A tryptophan next to the amino terminus gives this site its landmark: a broad aromatic ring on a loop, beside a surface made mostly of helices. It belongs to the target, a PadR family transcriptional regulator from Microtetraspora, or possibly one domain of it.

Target sequence: MWEPKNLLSPCLLLLLGERPDHGYELVRRLRPLGIVDGDTSTVYRTLRSLERHGCLCSDWAPSGTGPARRVYRITAKGQAELLSWLGTLEETRRRLDYYMRRLAPLIENRRSHPDGV

The starting design, a 65-residue minibinder: QEEEEEEEEESKKEFKDFFKEFADELIKFLENAENNADEETLEEVAEMFKKAIDFLERLIRRISQ

In silico complex, binder last:
Amino acid sequence: MWEPKNLLSPCLLLLLGERPDHGYELVRRLRPLGIVDGDTSTVYRTLRSLERHGCLCSDWAPSGTGPARRVYRITAKGQAELLSWLGTLEETRRRLDYYMRRLAPLIENRRSHPDGV
Amino acid sequence: QEEEEEEEEESKKEFKDFFKEFADELIKFLENAENNADEETLEEVAEMFKKAIDFLERLIRRISQ
Repeated sequence: MWEPKNLLSPCLLLLLGERPDHGYELVRRLRPLGIVDGDTSTVYRTLRSLERHGCLCSDWAPSGTGPARRVYRITAKGQAELLSWLGTLEETRRRLDYYMRRLAPLIENRRSHPDGV
Repeated sequence: QEEEEEEEEESKKEFKDFFKEFADELIKFLENAENNADEETLEEVAEMFKKAIDFLERLIRRISQ
């Protein structure tokens, strides 16, 4: 089964480009994007990697009832990186559309010849 | 150690290369299925492509806002 495992970094960058947040909430925000491998440990490792590359920064934010939480935010470098993806994303989408168009005749042929002839 | 080497290789790649590799994996699935797979398998591949296309469109829209 296909899973977008290598897309966690870009998706975290996208989410933080929309608004800053702490890691726990980012795990929840990944679900509507369809990211299935965004468990807590992997998300925190990925956030550290993005911060080391200069795409994110973080600060401790006070909590009224619990320990302070680390809040991540996108940097100018991270925002520029995010914007640089548009051409590649559009090209990739068009490429998949092309191959998707090839699938319809293949499926129709299998329905017409169910014994695999 | 193998995981460390893979992480270093990925950190040297531009993030946009990951989108190309993502698409390449799906296309390989289709190419492997084209000659021998039954209808059910081809429909699974089509669903994978549809989800991937929808995902890319959502990313494009959100980045463009």

All structures and changes in binding described here are computed predictions, not experimental observations.

The binder meets the target through its second and third helices. Binder F22, L26, M48 and A52 gather around the tryptophan, target W2. Other nonpolar side chains follow the target helix bearing L89, L96, Y99 and M100, while binder carboxylates pair with target R95, R102 and R111. Every substitution is in the binder, and each mutant is compared with its parent, the best design so far.

The first mutant is A23I, in helix 2, where the alanine rests against target L96. It is predicted to bind far better. The isoleucine lies against target T92, and binder K16 gains a salt bridge to target E81 and a hydrogen bond to S84. The larger side chain probably fills space that a methyl group leaves open, adjusting how the helix sits. A23I becomes the parent.

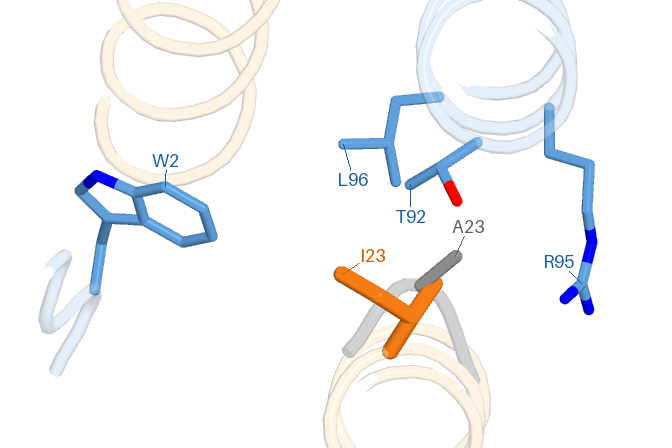
A23I, with the old side chain in gray, the new one in orange, and target W2, T92, R95 and L96 in blue. Throughout, dashed lines are the polar contacts of just the one model drawn; the description keeps to bonds found in a majority of the models.

F15I/L56P changes a phenylalanine that touches target S9, T46, S49 and L50, and a helix 3 leucine that touches target T92 and R93. Computed binding drops sharply, and the complex cannot be modelled reliably. Proline lacks the amide hydrogen that a helix uses for backbone bonding, making L56P the likelier culprit, though the substitutions are not tested separately.

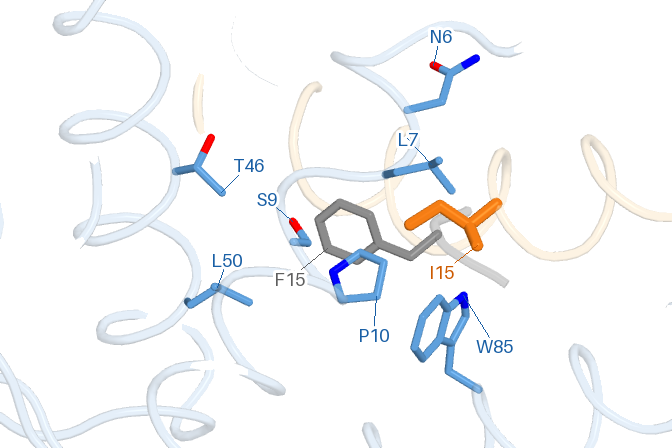
F15I among target S9, T46, L50 and W85.

In F19Q/I60D, the outgoing phenylalanine is surrounded by target N6, L7, W85, T88, L89 and T92, while the isoleucine meets target L89 and E90. This mutant ranks far lower and has no dependable placement on the target. Putting polar groups into nonpolar surroundings is a plausible cost, and the aspartate might also repel target E90.

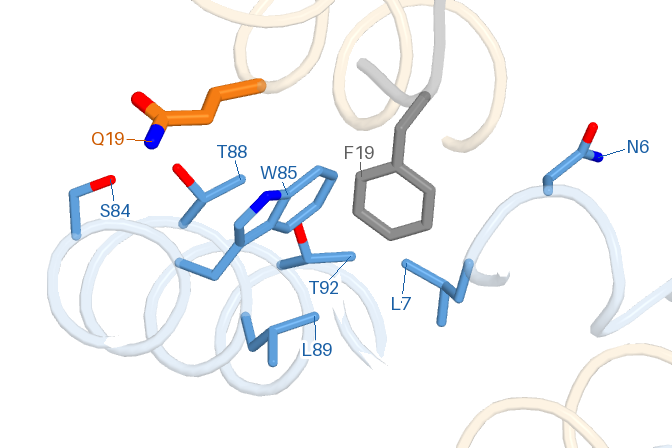
F19Q, overlaid on the parent's pose, with target L7, W85, T88 and L89.

K16Q replaces the helix 2 lysine that pairs with target E81, hydrogen-bonds to S84 and leans on W85. Computed binding goes down steeply. The glutamine touches target T88 instead, binder F15 leaves target S9, S49 and L50, and binder E8 comes near the like-charged target E81. In this parent, the lysine may help hold that end of the binder in position.

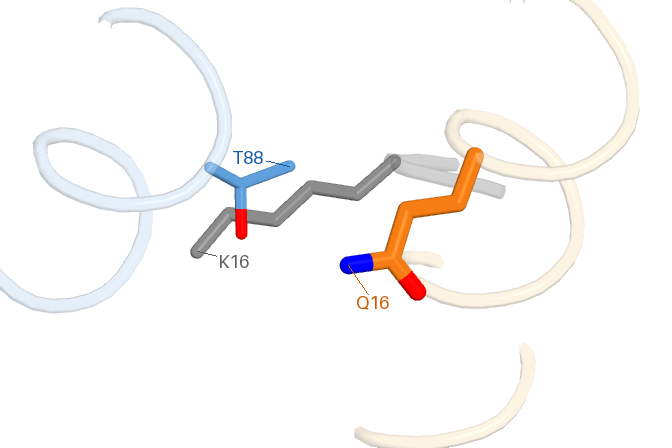
K16Q beside target T88, with the parent overlaid on the new pose.

F15T/I60H returns to the ring beside target S9 and L50 and the isoleucine beside target L89 and E90. The ranking is essentially unchanged, so the parent stays. Threonine touches target S9 and W85, and histidine touches target L86 and L89. Neither original side chain seems indispensable, although opposing effects could cancel in the pair.

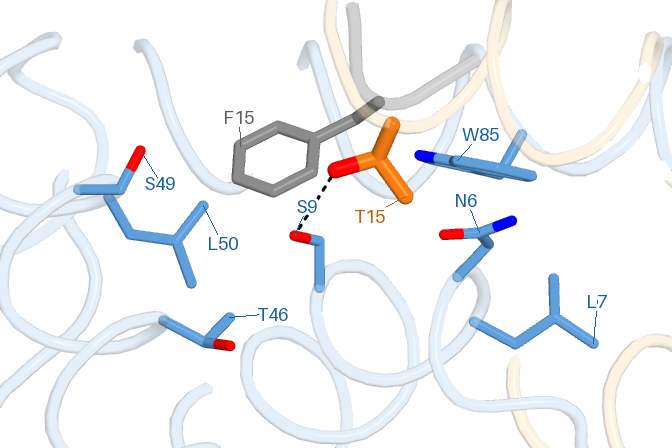
F15T with target S9, T46, S49, L50 and W85.

E31M/A46P alters a glutamate hydrogen-bonded to target Y99 and a helix 3 alanine lying against target M100 and L103. The mutant is predicted to bind far worse. Methionine contacts target Y99 and L103, and proline contacts target I107. A proline may strain the helix even while making contacts, and the lost hydrogen bond could add to the cost.

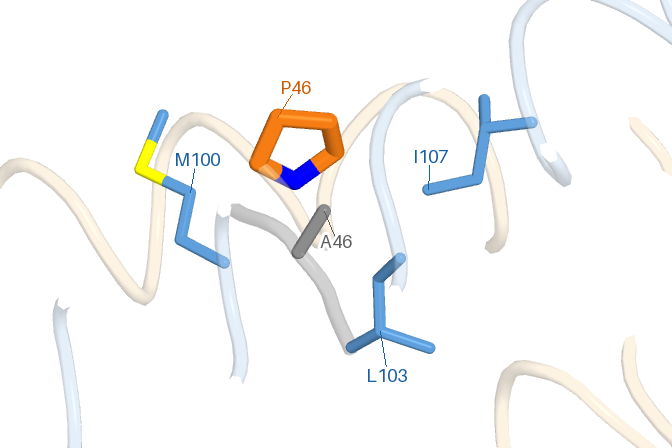
A46P near target M100, L103 and I107.

Next comes E7W/I60V. The helix 1 glutamate has no lasting target contact, whereas the isoleucine sits on target L89 and E90. The pair ranks far below the parent. Tryptophan reaches target L50, H53 and C55, but binder F15 loses its hold on target S9, S49 and L50, and valine keeps only target L89. The new ring may displace existing packing, though the shorter valine could also contribute.

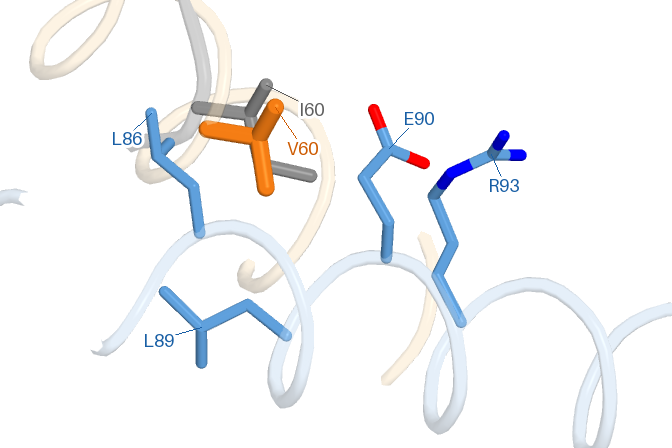
I60V facing target L86, L89, E90 and R93.

A37Y lies in the loop between helices 2 and 3, where the alanine's backbone hydrogen-bonds to target R110. Computed binding falls by a wide margin. Tyrosine keeps that bond, so the local contacts do not explain the result. Far from the loop, binder F15 again leaves its target patch, which suggests a change in how the helices sit.

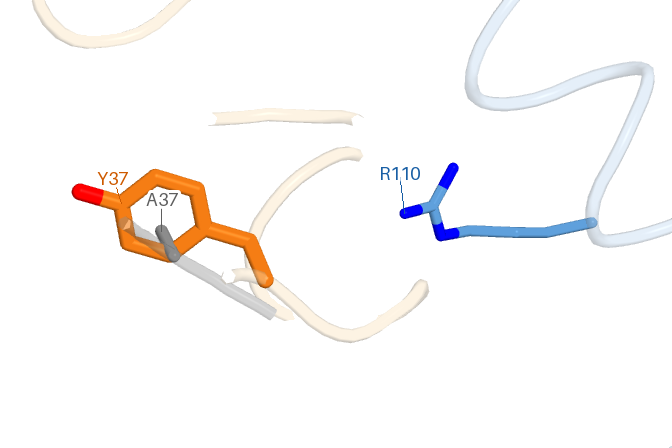
A37Y next to target R110.

F29Y/R62W changes a phenylalanine touching target M1 and an arginine that lies on target L14 and L33 while pairing with E18. It is predicted to bind much worse. Tyrosine only grazes target W2. Tryptophan hydrogen-bonds to the backbone of target G17 and reaches E18, I74, Q79 and L82, but the binder shifts and its K16 loses the salt bridge to target E81. The local gains seem to come at the expense of the wider fit.

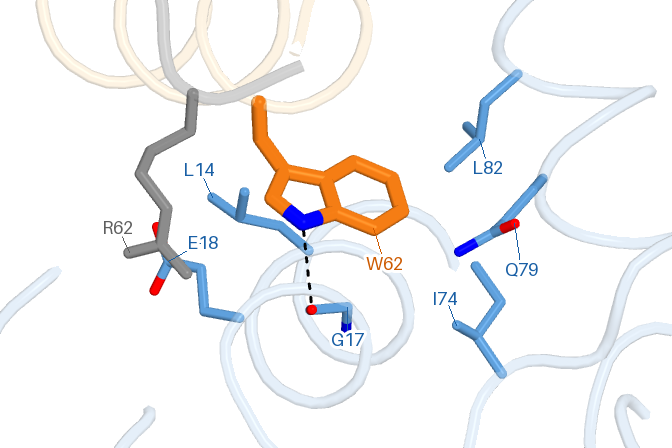
R62W with target G17, E18, I74, Q79 and L82, the parent overlaid on the new pose.

In S11N/F19D, the serine being replaced makes a backbone hydrogen bond to target H53, and the phenylalanine nestles among target L7, W85 and L89. The mutant ranks far lower. Neither new residue holds a steady contact. Both mutants with a polar residue at binder position 19 fare badly, suggesting a need for nonpolar bulk there, although each carries a second substitution.

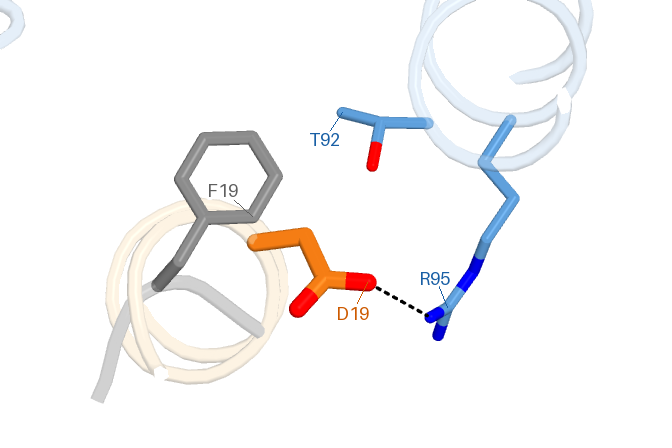
F19D with target T92 and R95, the parent overlaid on the new pose.

F49L/R62Q changes two helix 3 residues: the phenylalanine against target L96, Y99 and M100, and the arginine paired with target E18. Computed binding goes up. Leucine keeps the ring's partners, glutamine retains target L14 without the salt bridge, and binder F19 and L56 now reach target W2. A more compact residue at 49 may let the helices settle better, but neither substitution can be credited alone. Both join A23I in the new parent.

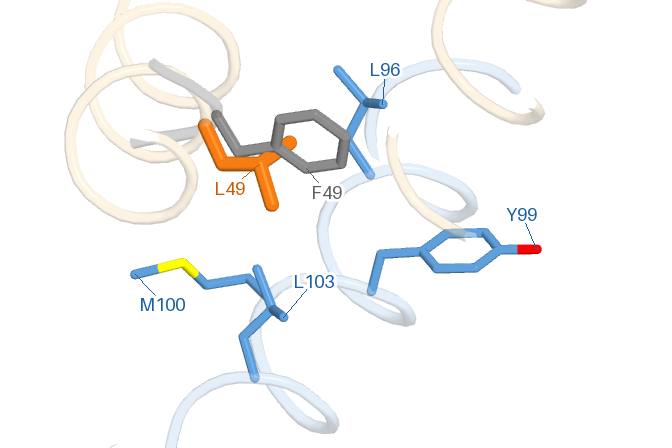
F49L against target L96, Y99, M100 and L103.

E4S/L42M replaces a helix 1 glutamate with no regular partner and a helix 3 leucine touching target I107 and R110. It ranks far below the new parent. Serine makes no steady contact, methionine meets target L106 and I107, and distant binder K16 loses its bonds to target E81 and S84. Position 42, being in the interface, is the more likely source.

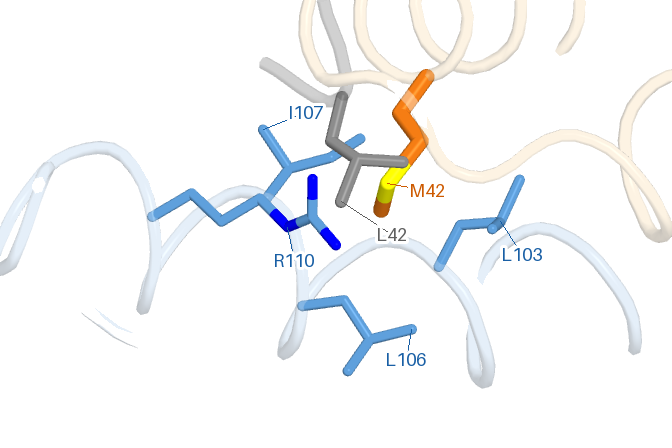
L42M, from E4S/L42M, with target L103, L106, I107 and R110.

L42M alone changes the same leucine on target I107 and R110 while leaving binder E4 in place. It too is predicted to bind far worse, so this substitution is enough for the loss. Methionine spreads across target L103, L106, I107 and R110, yet the bonds of binder K16 again disappear. More contacts need not mean a better fit, and branched leucine may seat the helix better than a long, flexible chain.

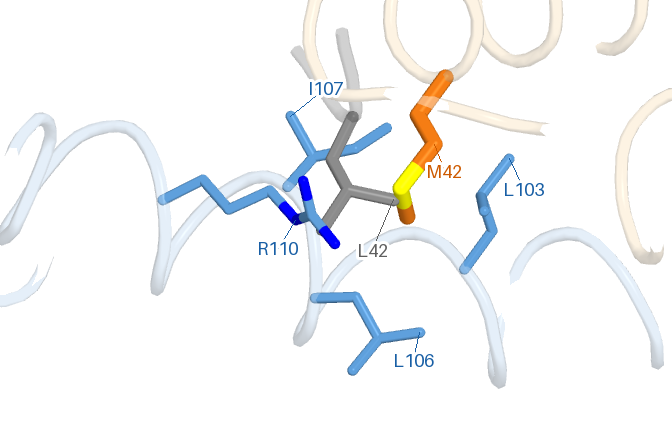
L42M alone, with target L103, L106, I107 and R110.

E6A removes a helix 1 carboxylate that has no persistent contact with the target. Computed binding stays about level, and the parent is kept. Alanine finds no partner either, as one would expect of a position outside the interface.

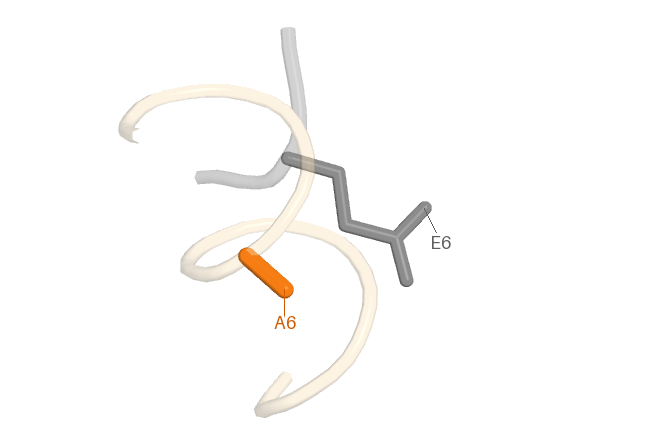
E6A, with no target residue near enough to be drawn.

E31Y/A52W puts aromatic rings in place of the glutamate bonded to target Y99 and the alanine touching target W2. Computed binding goes far down. Tyrosine has no stable contact, while tryptophan reaches target C11, L33, I35 and L96 and hydrogen-bonds to the L33 backbone. The binder shifts, and its K16 parts from target E81 and S84. There is probably too little room beside target W2 for the ring, though losing the bond to Y99 may matter too.

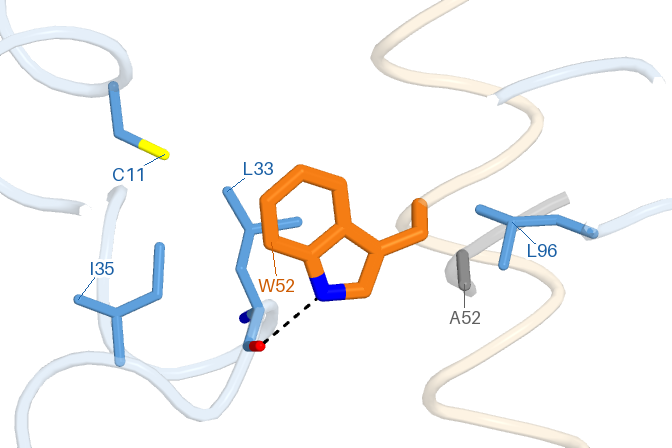
A52W with target C11, L33, I35 and L96, the parent overlaid on the new pose.

L49M exchanges the leucine on target L96, Y99 and M100 for an unbranched residue of similar size. The mutant ranks far lower, and no trustworthy pose emerges to explain why. Since phenylalanine and leucine both pack here, shape or rigidity may matter as well as hydrophobicity.

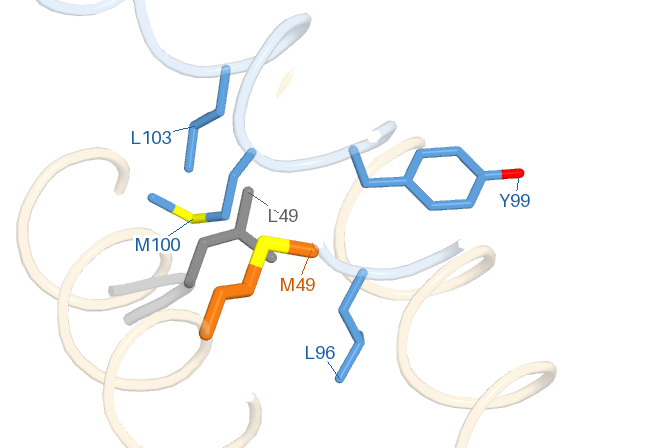
L49M with target L96, Y99, M100 and L103.

E5I/K16Q changes a helix 1 glutamate lacking steady contacts and the lysine that engages target E81, S84 and W85. It is predicted to bind about as well as the parent, which is retained. Isoleucine finds no regular partner, while glutamine hydrogen-bonds to target S84 and T88 and stays against W85. Those bonds may compensate for the salt bridge, as they did not in the earlier K16Q mutant. The difference could come from the changed parent or from E5I.

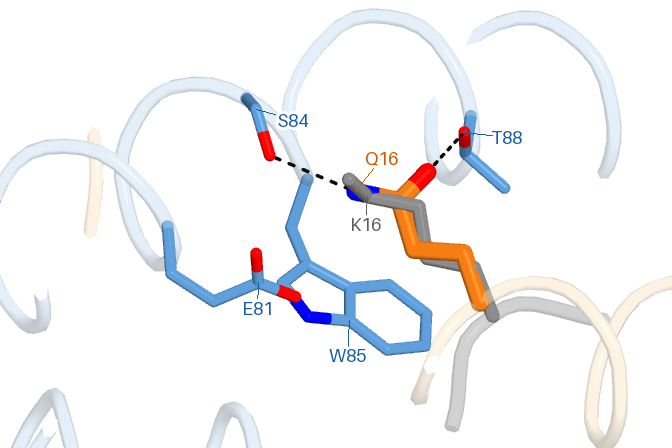
K16Q with target E81, S84, W85 and T88.

The best design overall is A23I/F49L/R62Q, which has a confidently modelled interface and is predicted to bind far better than the start.

Its sequence: QEEEEEEEEESKKEFKDFFKEFIDELIKFLENAENNADEETLEEVAEMLKKAIDFLERLIRQISQ

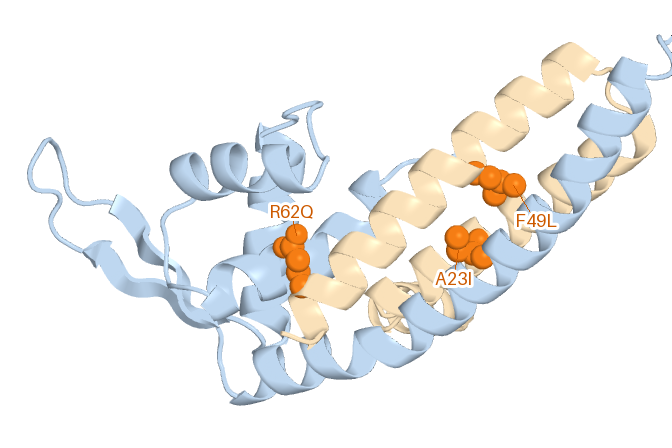
The final complex, with the target in pale blue, the binder in pale orange, and side chains that differ from the start as orange spheres.

Against this target, the predictions favor two intact helices presenting a closely fitted nonpolar face. On the binder, that means isoleucine at 23 against target T92, leucine at 42 against target I107, and leucine at 49 against target L96, Y99 and M100. Paired substitutions also point, less firmly, to an aromatic ring at binder position 19, between target L7 and W85, and a small residue at 52 beside target W2.

Around this core, the favored design links binder K16 to target E81 and S84, binder E31 to target Y99, and binder carboxylates to target R95, R102 and R111. Glutamine can stand in for that lysine in some backgrounds, and binder positions 5, 6, 15, 60 and 62 accept certain replacements. The predictions disfavor proline within helix 3, polar residues at 19, methionine at 42 or 49, and tyrosine at loop position 37. They also warn against large rings that win local contacts while unseating the rest of the binder.